# Editing a minibinder against the Rubisco small subunit

The target is the ribulose bisphosphate carboxylase (Rubisco) small subunit from Cyanophyceae.

Target sequence: MSTEAVAQVRQHLRLGHRVGLEYADPRRFKAGSWQSGPTLAATQEAEVLAQIEQFLAQHSGDYVRLLGIDPRAKLRQFEQVIQTPG

Starting binder: SESSSSEVELLYAQFIDLAQRFKNSLPSNDESRREIKRLLRRMRRNPGEDIEFFYDELKRIVKRVSPTNPQAESLFRRIRRYYRKIMRALRRQ

In silico complex, binder last:
């Protein structure tokens, strides 16, 4: 996972945001259609990063997008593609 | 991930994702929305080749729609940031 993506995770966790994941196979990505993955309950950076890496490995054939979510506003604060299928 | 996508591939995917969000922010019957859809189709056929043309066309469309679409300028600022990252990454190759 890129240094920029790690820094984004760290920043959002410090703000009390939840980290979420979405995925799309190449057909869905071309259509602009993302499928929901988990919103991670973990709050410690190391646990969050480990869960993200596990998800990336499980979805190696997909685009994966990282989300930062403010739980009070229930709004996406941040979205970043962190994996392409290759 | 153990096997990561290249920097350029990730930046390009992010640029496309933002362009699709910009398209979807426009009304379903808007000609500018259809214009962006055609541009995206062109880029899929020729990944990475027409990025400067695509960026210039998005910039033109933003100026046209921004008086009636308050999200357009903020989405475009994000698109511009990733365009610049792509161009810098390509110059390093």
């Amino acid at each position: 996972m890129s240094t920029e993506a790690v820094a984004q995770v760290r920043q959002h966790l410090r703000l009390g945001h939840r980290v979420g994941l979405e995925y799309a196979d190449p057909r869905r990505f071309k259509a602009g259609s993302w499928q929901s993955g988990p919103t991670l309950a973990a709050t410690q950076e190391a646990e969050v990063l480990a869960q993200i890496e596990q998800f990336l490995a499980q979805h190696s054939g997909d685009y994966v997008r990282l989300l930062g979510i403010d739980p009070r506003a229930k709004l996406r604060q941040f979205e970043q593609v962190i994996q392409t299928p290759g | 991930s153990e096997s990561s996508s290249s920097e350029v591939e990730l930046l390009y995917a992010q640029f496309i994702d933002l362009a699709q969000r910009f398209k979807n922010s426009l009304p379903s019957n808007d000609e500018s929305r259809r214009e962006i859809k055609r541009l995206l189709r062109r880029m899929r056929r020729n990944p990475g080749e027409d990025i400067e043309f695509f960026y210039d066309e998005l910039k033109r469309i933003v100026k046209r729609v921004s008086p009636t679409n308050p999200q357009a300028e903020s989405l475009f600022r994000r698109i511009r940031r990733y365009y610049r990252k792509i161009m810098r990454a390509l110059r390093r190759q």

All structures and outcomes here come from computational predictions, not from measurements of binding.

## Mutant 1: E9->S/L10->F/D17->S/K85->R

The starting design is the first reference. In its helix 1, E9 grazes target T84, L10 rests against target I82 and Q83, and D17 hydrogen-bonds to target W34 and pairs with target R65. In helix 4, K85 forms a salt bridge with target E4.

The mutant is a far poorer predicted binder. It has no reliably modelled binding position, so the loss cannot be traced to any one edit.

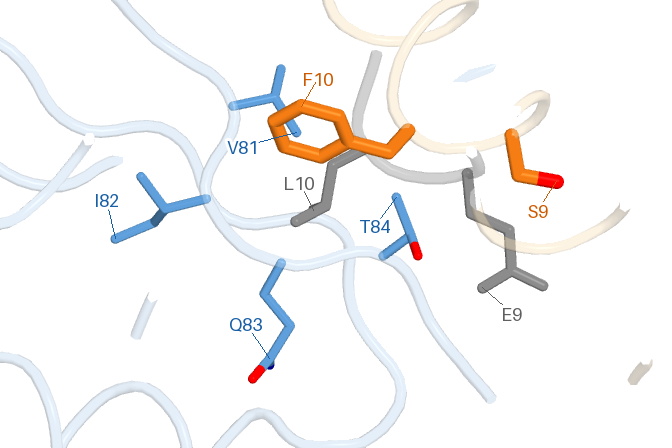
L10->F and E9->S near target V81, I82, Q83 and T84, with old side chains gray, new ones orange and target residues blue. Only one of the repeated predictions is pictured each time, with dashes for its possible hydrogen bonds; the discussion ignores those that don't recur across predictions.

## Mutant 2: L10->F/Y82->A

Binder L10, lying against target I82 and Q83, becomes aromatic, while Y82 in helix 4 gives up a ring that brushes target E4 and Q80.

The pair is predicted to be deleterious. F10 keeps the leucine's partners and reaches target T84, but binder S5 loses its hold on T84, and A82 makes no lasting contact. The larger ring may displace S5, although removing the tyrosine could also matter.

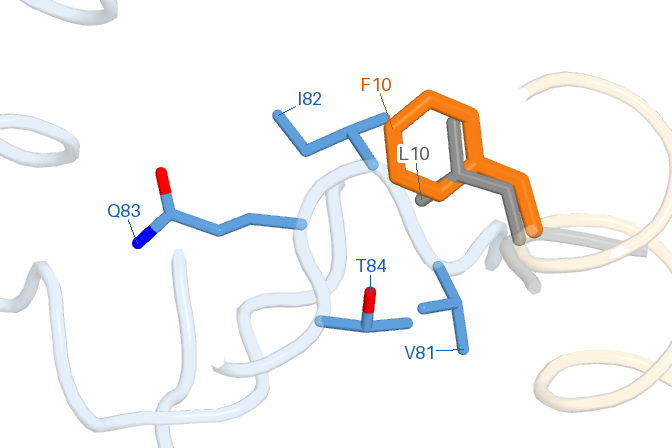
L10->F beside target V81, I82, Q83 and T84.

## Mutant 3: L10->E/R21->L

Both edits fall in helix 1, where L10 covers target I82 and Q83 and R21 forms a salt bridge with target E79.

Together they are expected to hurt badly, and no dependable complex emerges. Burying a charge against target I82 is a plausible cost, but it cannot be separated from the removal of the salt bridge.

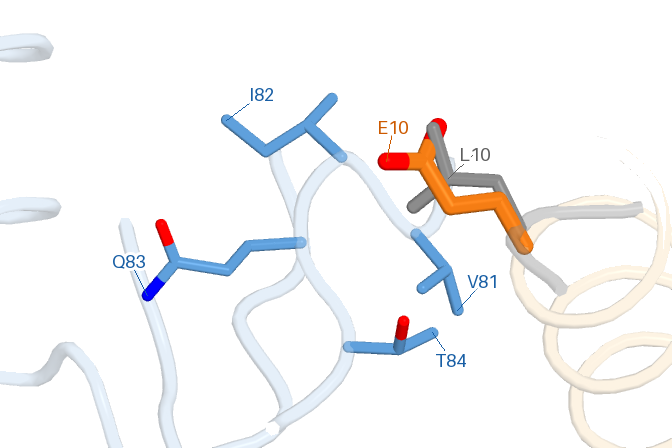
L10->E with target V81, I82, Q83 and T84.

## Mutant 4: S5->E/A13->G

Near the start of helix 1, S5 hydrogen-bonds to the backbone and side chain of target T84. Further along, the methyl group of A13 nestles against target Y63 and V81.

The result is a poorer predicted binder. E5 has no stable partner, and G13 only skims target F29 and V81. Either loss could be responsible, and glycine also tends to destabilize helices.

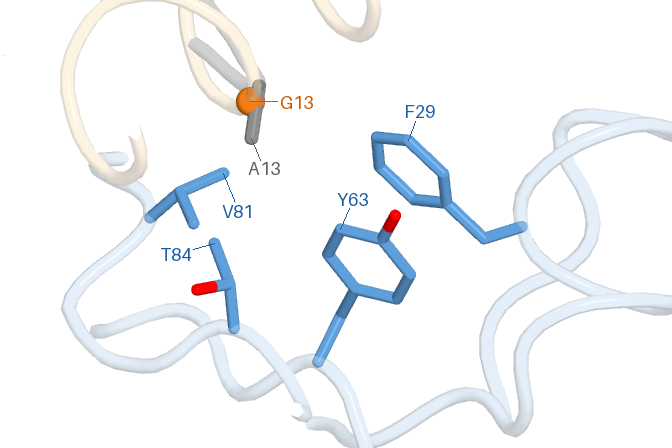
A13->G among target F29, Y63, V81 and T84.

## Mutant 5: L10->Y

A single edit replaces the binder leucine that sits against target I82 and Q83.

It is predicted to be strongly deleterious, and the binder can no longer be placed with confidence. Position 10 is therefore sensitive in its own right. The site probably suits the shape of leucine better than a long, rigid ring with a polar tip.

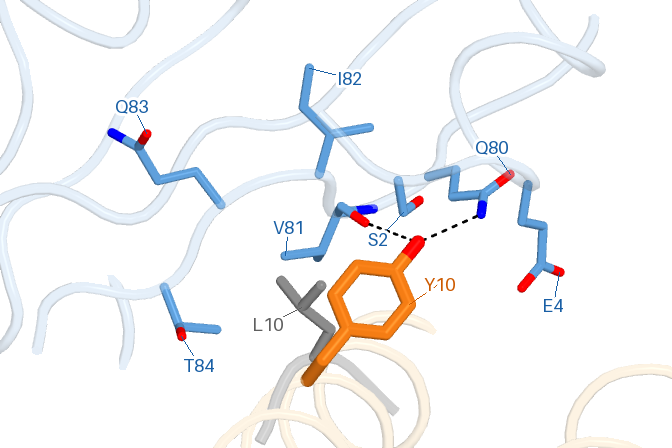
L10->Y with target S2, E4 and Q80 through T84.

## Mutant 6: S1->Q

S1, in the binder's N-terminal loop, has no persistent contact with the target.

The edit is predicted to be neutral, and the starting design remains the reference. Q1 is equally unattached. Some distant contacts change, including a new salt bridge from binder R78 to target E79, with no evident net effect.

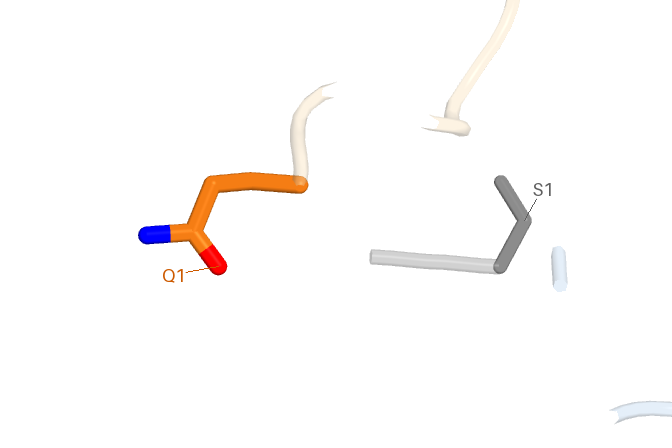
S1->Q, with the old binder overlaid on the new pose and no target residue near enough to draw.

## Mutant 7: E2->K/S5->Y/L10->I/D17->N

Binder E2 is free of the target, S5 bonds to target T84, and L10 meets target I82 and Q83. Binder D17 engages both W34 and R65 of the target.

This combination is expected to hurt. K2 and Y5 find no steady partners, and I10 retains only target I82. N17 hydrogen-bonds to target R65 and touches target V81, but lacks the salt bridge and the W34 contact. Even conservative replacements appear to sacrifice useful interactions, though their separate costs are unknown.

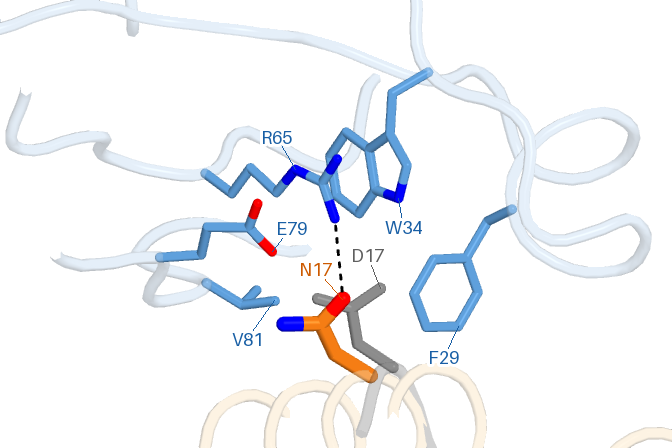
D17->N among target F29, W34, R65, E79 and V81.

## Mutant 8: L10->M/A13->L

These binder positions lie about a helical turn apart, with L10 against target I82 and Q83 and A13 against target Y63 and V81.

Predicted binding is much poorer, and no trustworthy pose is found. Both replacements are hydrophobic, so shape is the likelier problem. Leucine may overfill the space that alanine occupies, although methionine may contribute too.

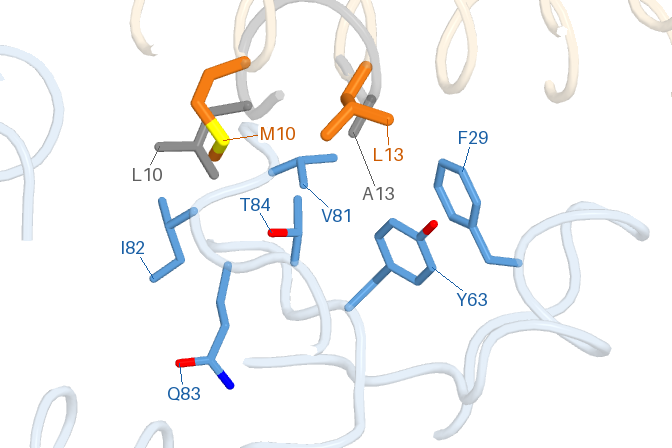
A13->L and L10->M with target F29, Y63 and V81 through T84.

## Mutant 9: Q14->F/R21->T/Y82->E/K85->D

Binder Q14 lies against target Q80 and hydrogen-bonds to the backbone of target V81. Binder R21 and K85 pair with target E79 and E4 respectively, while binder Y82 lightly touches target E4 and Q80.

The set is predicted to be highly deleterious. Without a credible complex, any explanation is tentative: phenylalanine cannot supply the hydrogen bond, and the new acids in helix 4 may repel target E4.

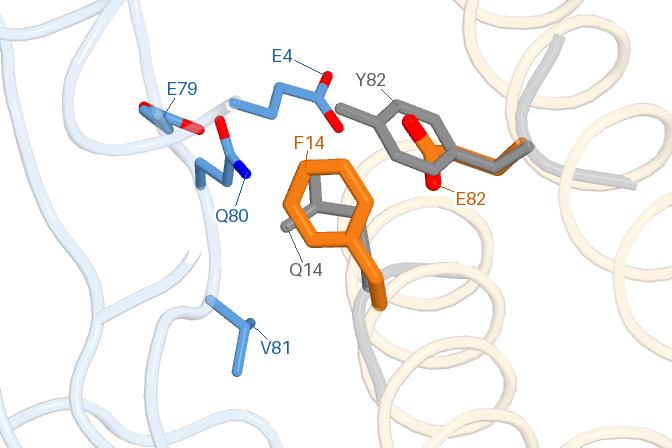
Q14->F and Y82->E, with the mutant overlaid on the earlier pose, near target E4, E79, Q80 and V81.

## Mutant 10: Q20->L

Q20, in helix 1, hydrogen-bonds to the backbone of target F29 and G32, where a target helix gives way to a loop.

The mutant is a far better predicted binder and becomes the reference. L20 settles against target K30 and G32, and binder D17 gains contact with target F29. Some contacts disappear, including that between binder Q14 and target Q80.

A likely reason is that glutamine must shed water to make its hydrogen bonds, so their net value can be small. Leucine covers the same region without that penalty and also favors a helix.

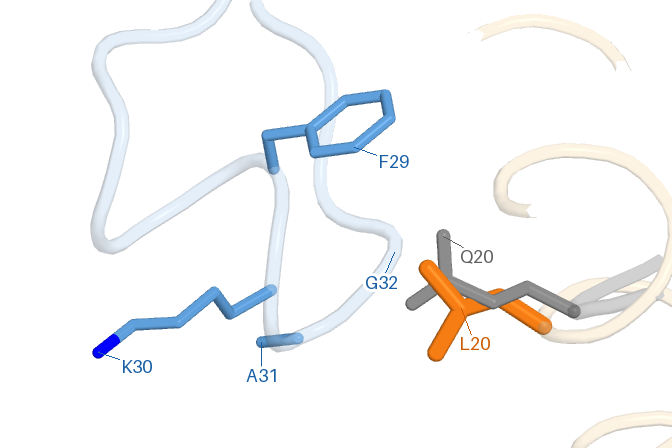
Q20->L beside target F29, K30, A31 and G32.

## Mutant 11: Q14->N/D56->R

In the reference, which now carries L20, Q14 hydrogen-bonds to the backbone of target V81. D56, in helix 3, has no regular target partner.

The pair is predicted to be beneficial, and both edits are carried forward. N14 preserves the hydrogen bond and also presses against target V81, as binder D17 now does. The shorter amide may allow a closer fit to this strand. R56 stays out of contact, but an indirect contribution cannot be excluded.

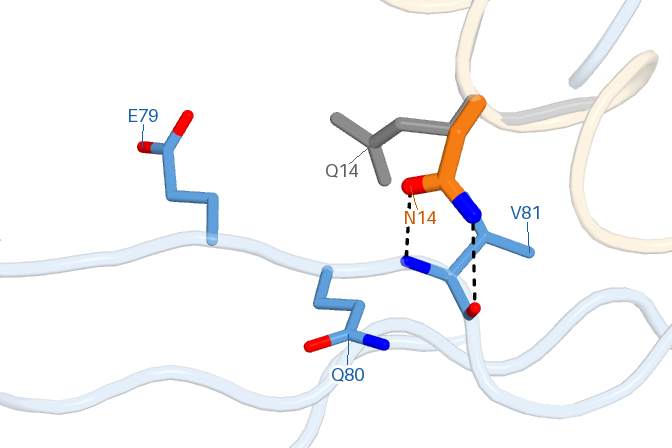
Q14->N beside target E79, Q80 and V81.

## Mutant 12: E2->S/A13->F/D17->I/N24->H

Binder A13 fits against target Y63 and V81, and D17 bonds to target W34 and R65 while touching target F29 and V81. Binder N24 grazes target A31 and G32, and E2 has no partner.

These edits are expected to hurt severely. The binder shifts, with F13 contacting target F29, Y63, V81 and T84, and I17 keeping only F29 and V81. Binder S2 and H24 are unengaged, and binder I16, L20 and R44 each lose a contact. The added bulk may push the helix out of place just as its polar anchor is removed.

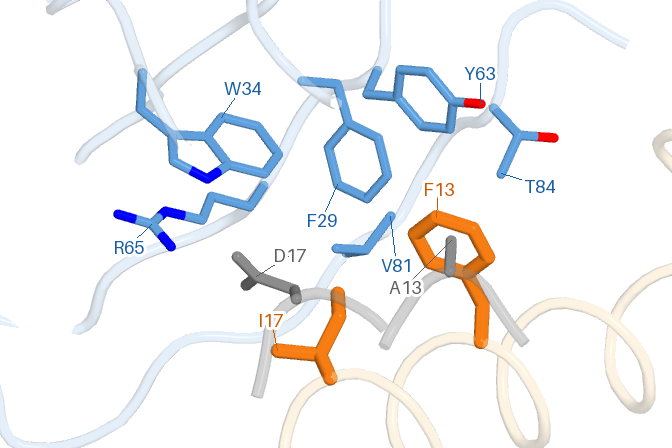
D17->I and A13->F among target F29, W34, Y63, R65, V81 and T84.

## Mutant 13: E2->L/S3->Q

Neither E2 nor S3, both in the binder's N-terminal loop, holds on to the target.

Predicted binding is essentially unchanged, so the edits are not kept. L2 and Q3 also remain free, suggesting that this end of the chain contributes little to recognition.

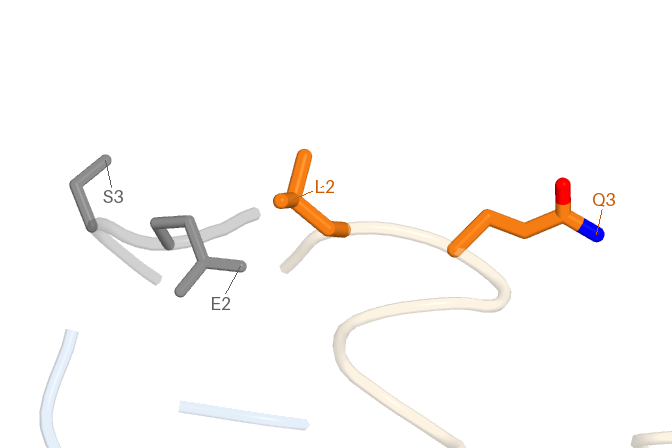
E2->L and S3->Q, with the old binder overlaid on the new pose and no target residue within drawing range.

## Mutant 14: E2->R/R44->Y

Binder E2 lies outside the interface, whereas R44 reaches from helix 2 to lean on target K30.

The pair is predicted to be neutral, and the reference stands. R2 finds no partner, and Y44 takes over the contact with target K30. That contact seems not to require a positive charge on the binder.

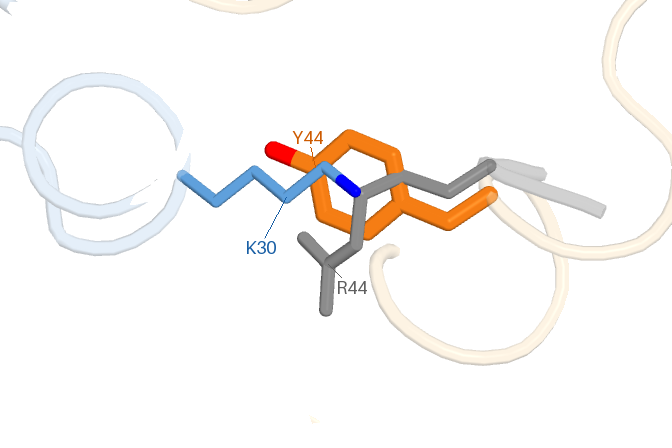
R44->Y next to target K30.

## Mutant 15: E2->H/Y12->F/R21->Q/N24->S

Binder E2 and Y12 lack stable target contacts. Later in helix 1, R21 forms a salt bridge with target E79, and N24 brushes target A31 and G32.

The combination is expected to help, and all four edits enter the reference. H2, F12 and S24 make no sustained contact, and Q21 only skims target R65 and E79. Meanwhile, binder R78 gains a salt bridge to target E79, and binder R44 a hydrogen bond to the backbone of target K30.

Removing R21 may ease repulsion from target R65 while leaving E79 available to another arginine. No mutant isolates this edit, however, so the credit belongs to the set.

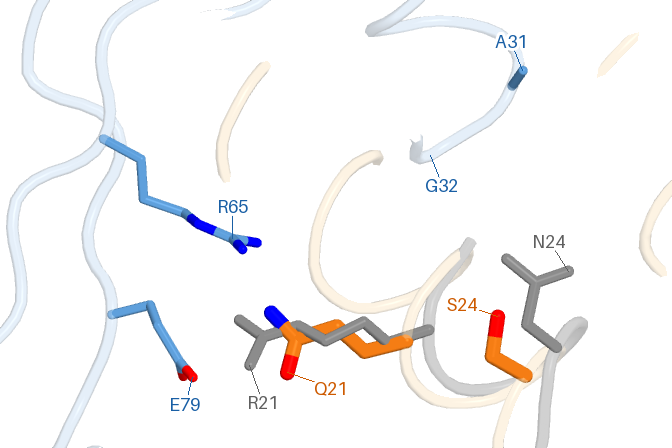
R21->Q and N24->S with target A31, G32, R65 and E79.

## Mutant 16: I16->Q/D17->G/R44->M/R78->Y

Binder I16 rests on target F29, and D17 contacts target W34, R65 and V81. From helices 2 and 4, R44 and R78 hold target K30 and E79 respectively.

This mutant is a much poorer predicted binder. Q16 still meets target F29, but G17 scarcely reaches it, M44 has no stable contact, and Y78 merely grazes target F78. Losing polar interactions from several helices at once probably explains the size of the drop.

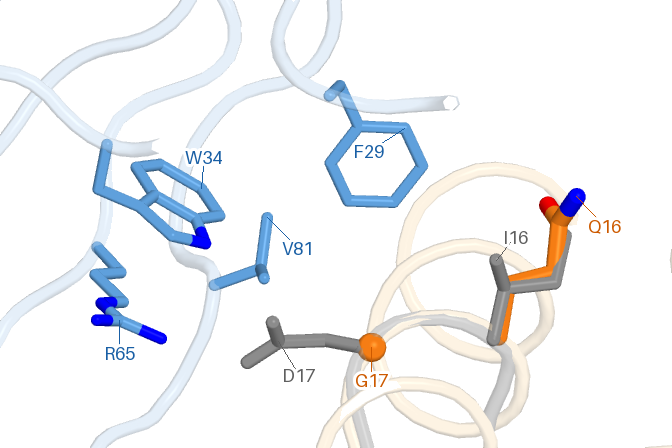
D17->G and I16->Q among target F29, W34, R65 and V81.

## Mutant 17: L10->E/D17->G

In the reference, L10 spans target V81 through T84, while D17 bonds to target W34 and R65 and lies against target V81.

The edits are predicted to be strongly deleterious and are discarded. E10 retains only target I82, and G17 makes just a glancing contact with target F29. The mutant appears to weaken a hydrophobic anchor and remove a polar one, in unknown shares of the total cost.

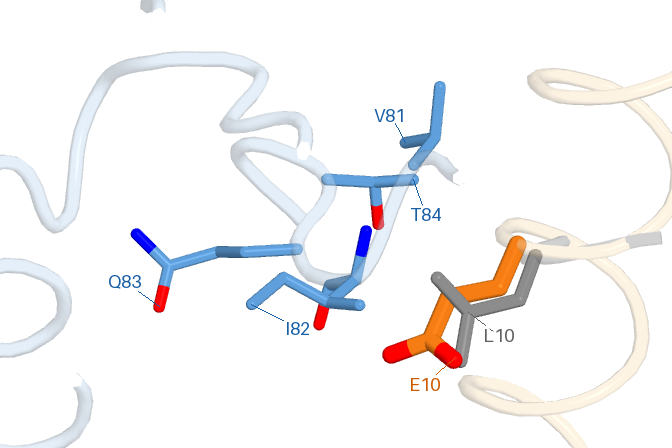
L10->E beside target V81, I82, Q83 and T84.

## The final design and what the target favors

The best design is mutant 15, a far better predicted binder than the start. It carries E2->H/Y12->F/Q14->N/Q20->L/R21->Q/N24->S/D56->R.

Final binder: SHSSSSEVELLFANFIDLALQFKSSLPSNDESRREIKRLLRRMRRNPGEDIEFFYRELKRIVKRVSPTNPQAESLFRRIRRYYRKIMRALRRQ

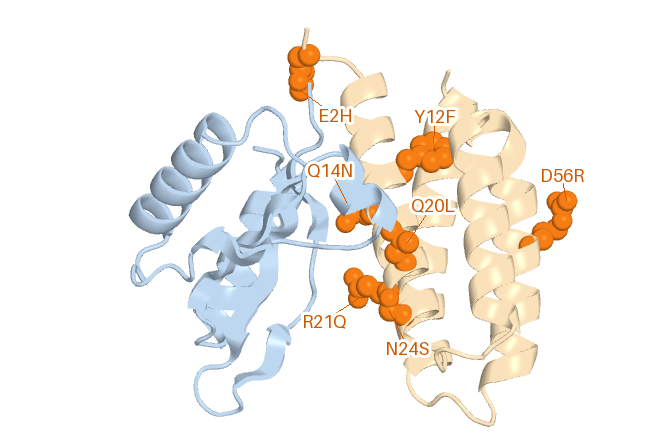
The final complex, with the target pale blue, the binder pale orange and side chains that differ from the start as orange spheres.

The predictions favor an interface built on binder helix 1, with leucine at position 10 across target V81 through T84, a small alanine at 13 against target Y63 and V81, and isoleucine at 16 on target F29. Leucine at 20, against target G32, is the one improvement attributable to a single edit. Among these nonpolar contacts, the preferred design places a short amide at 14 for the target V81 backbone and aspartate at 17 for target W34 and R65.

Around this core, binder R78 and K85 pair with target E79 and E4. Binder R44 holds target K30, although tyrosine appears tolerated there in an earlier reference. Position 21 can be uncharged, and the first three binder residues seem to matter little.

The predictions argue most directly against tyrosine at binder position 10. With less certainty, because the edits come in groups, they also disfavor the other tested replacements of L10, either glycine or a bulky residue at 13, loss of the aspartate at 17, and acidic side chains facing target E4.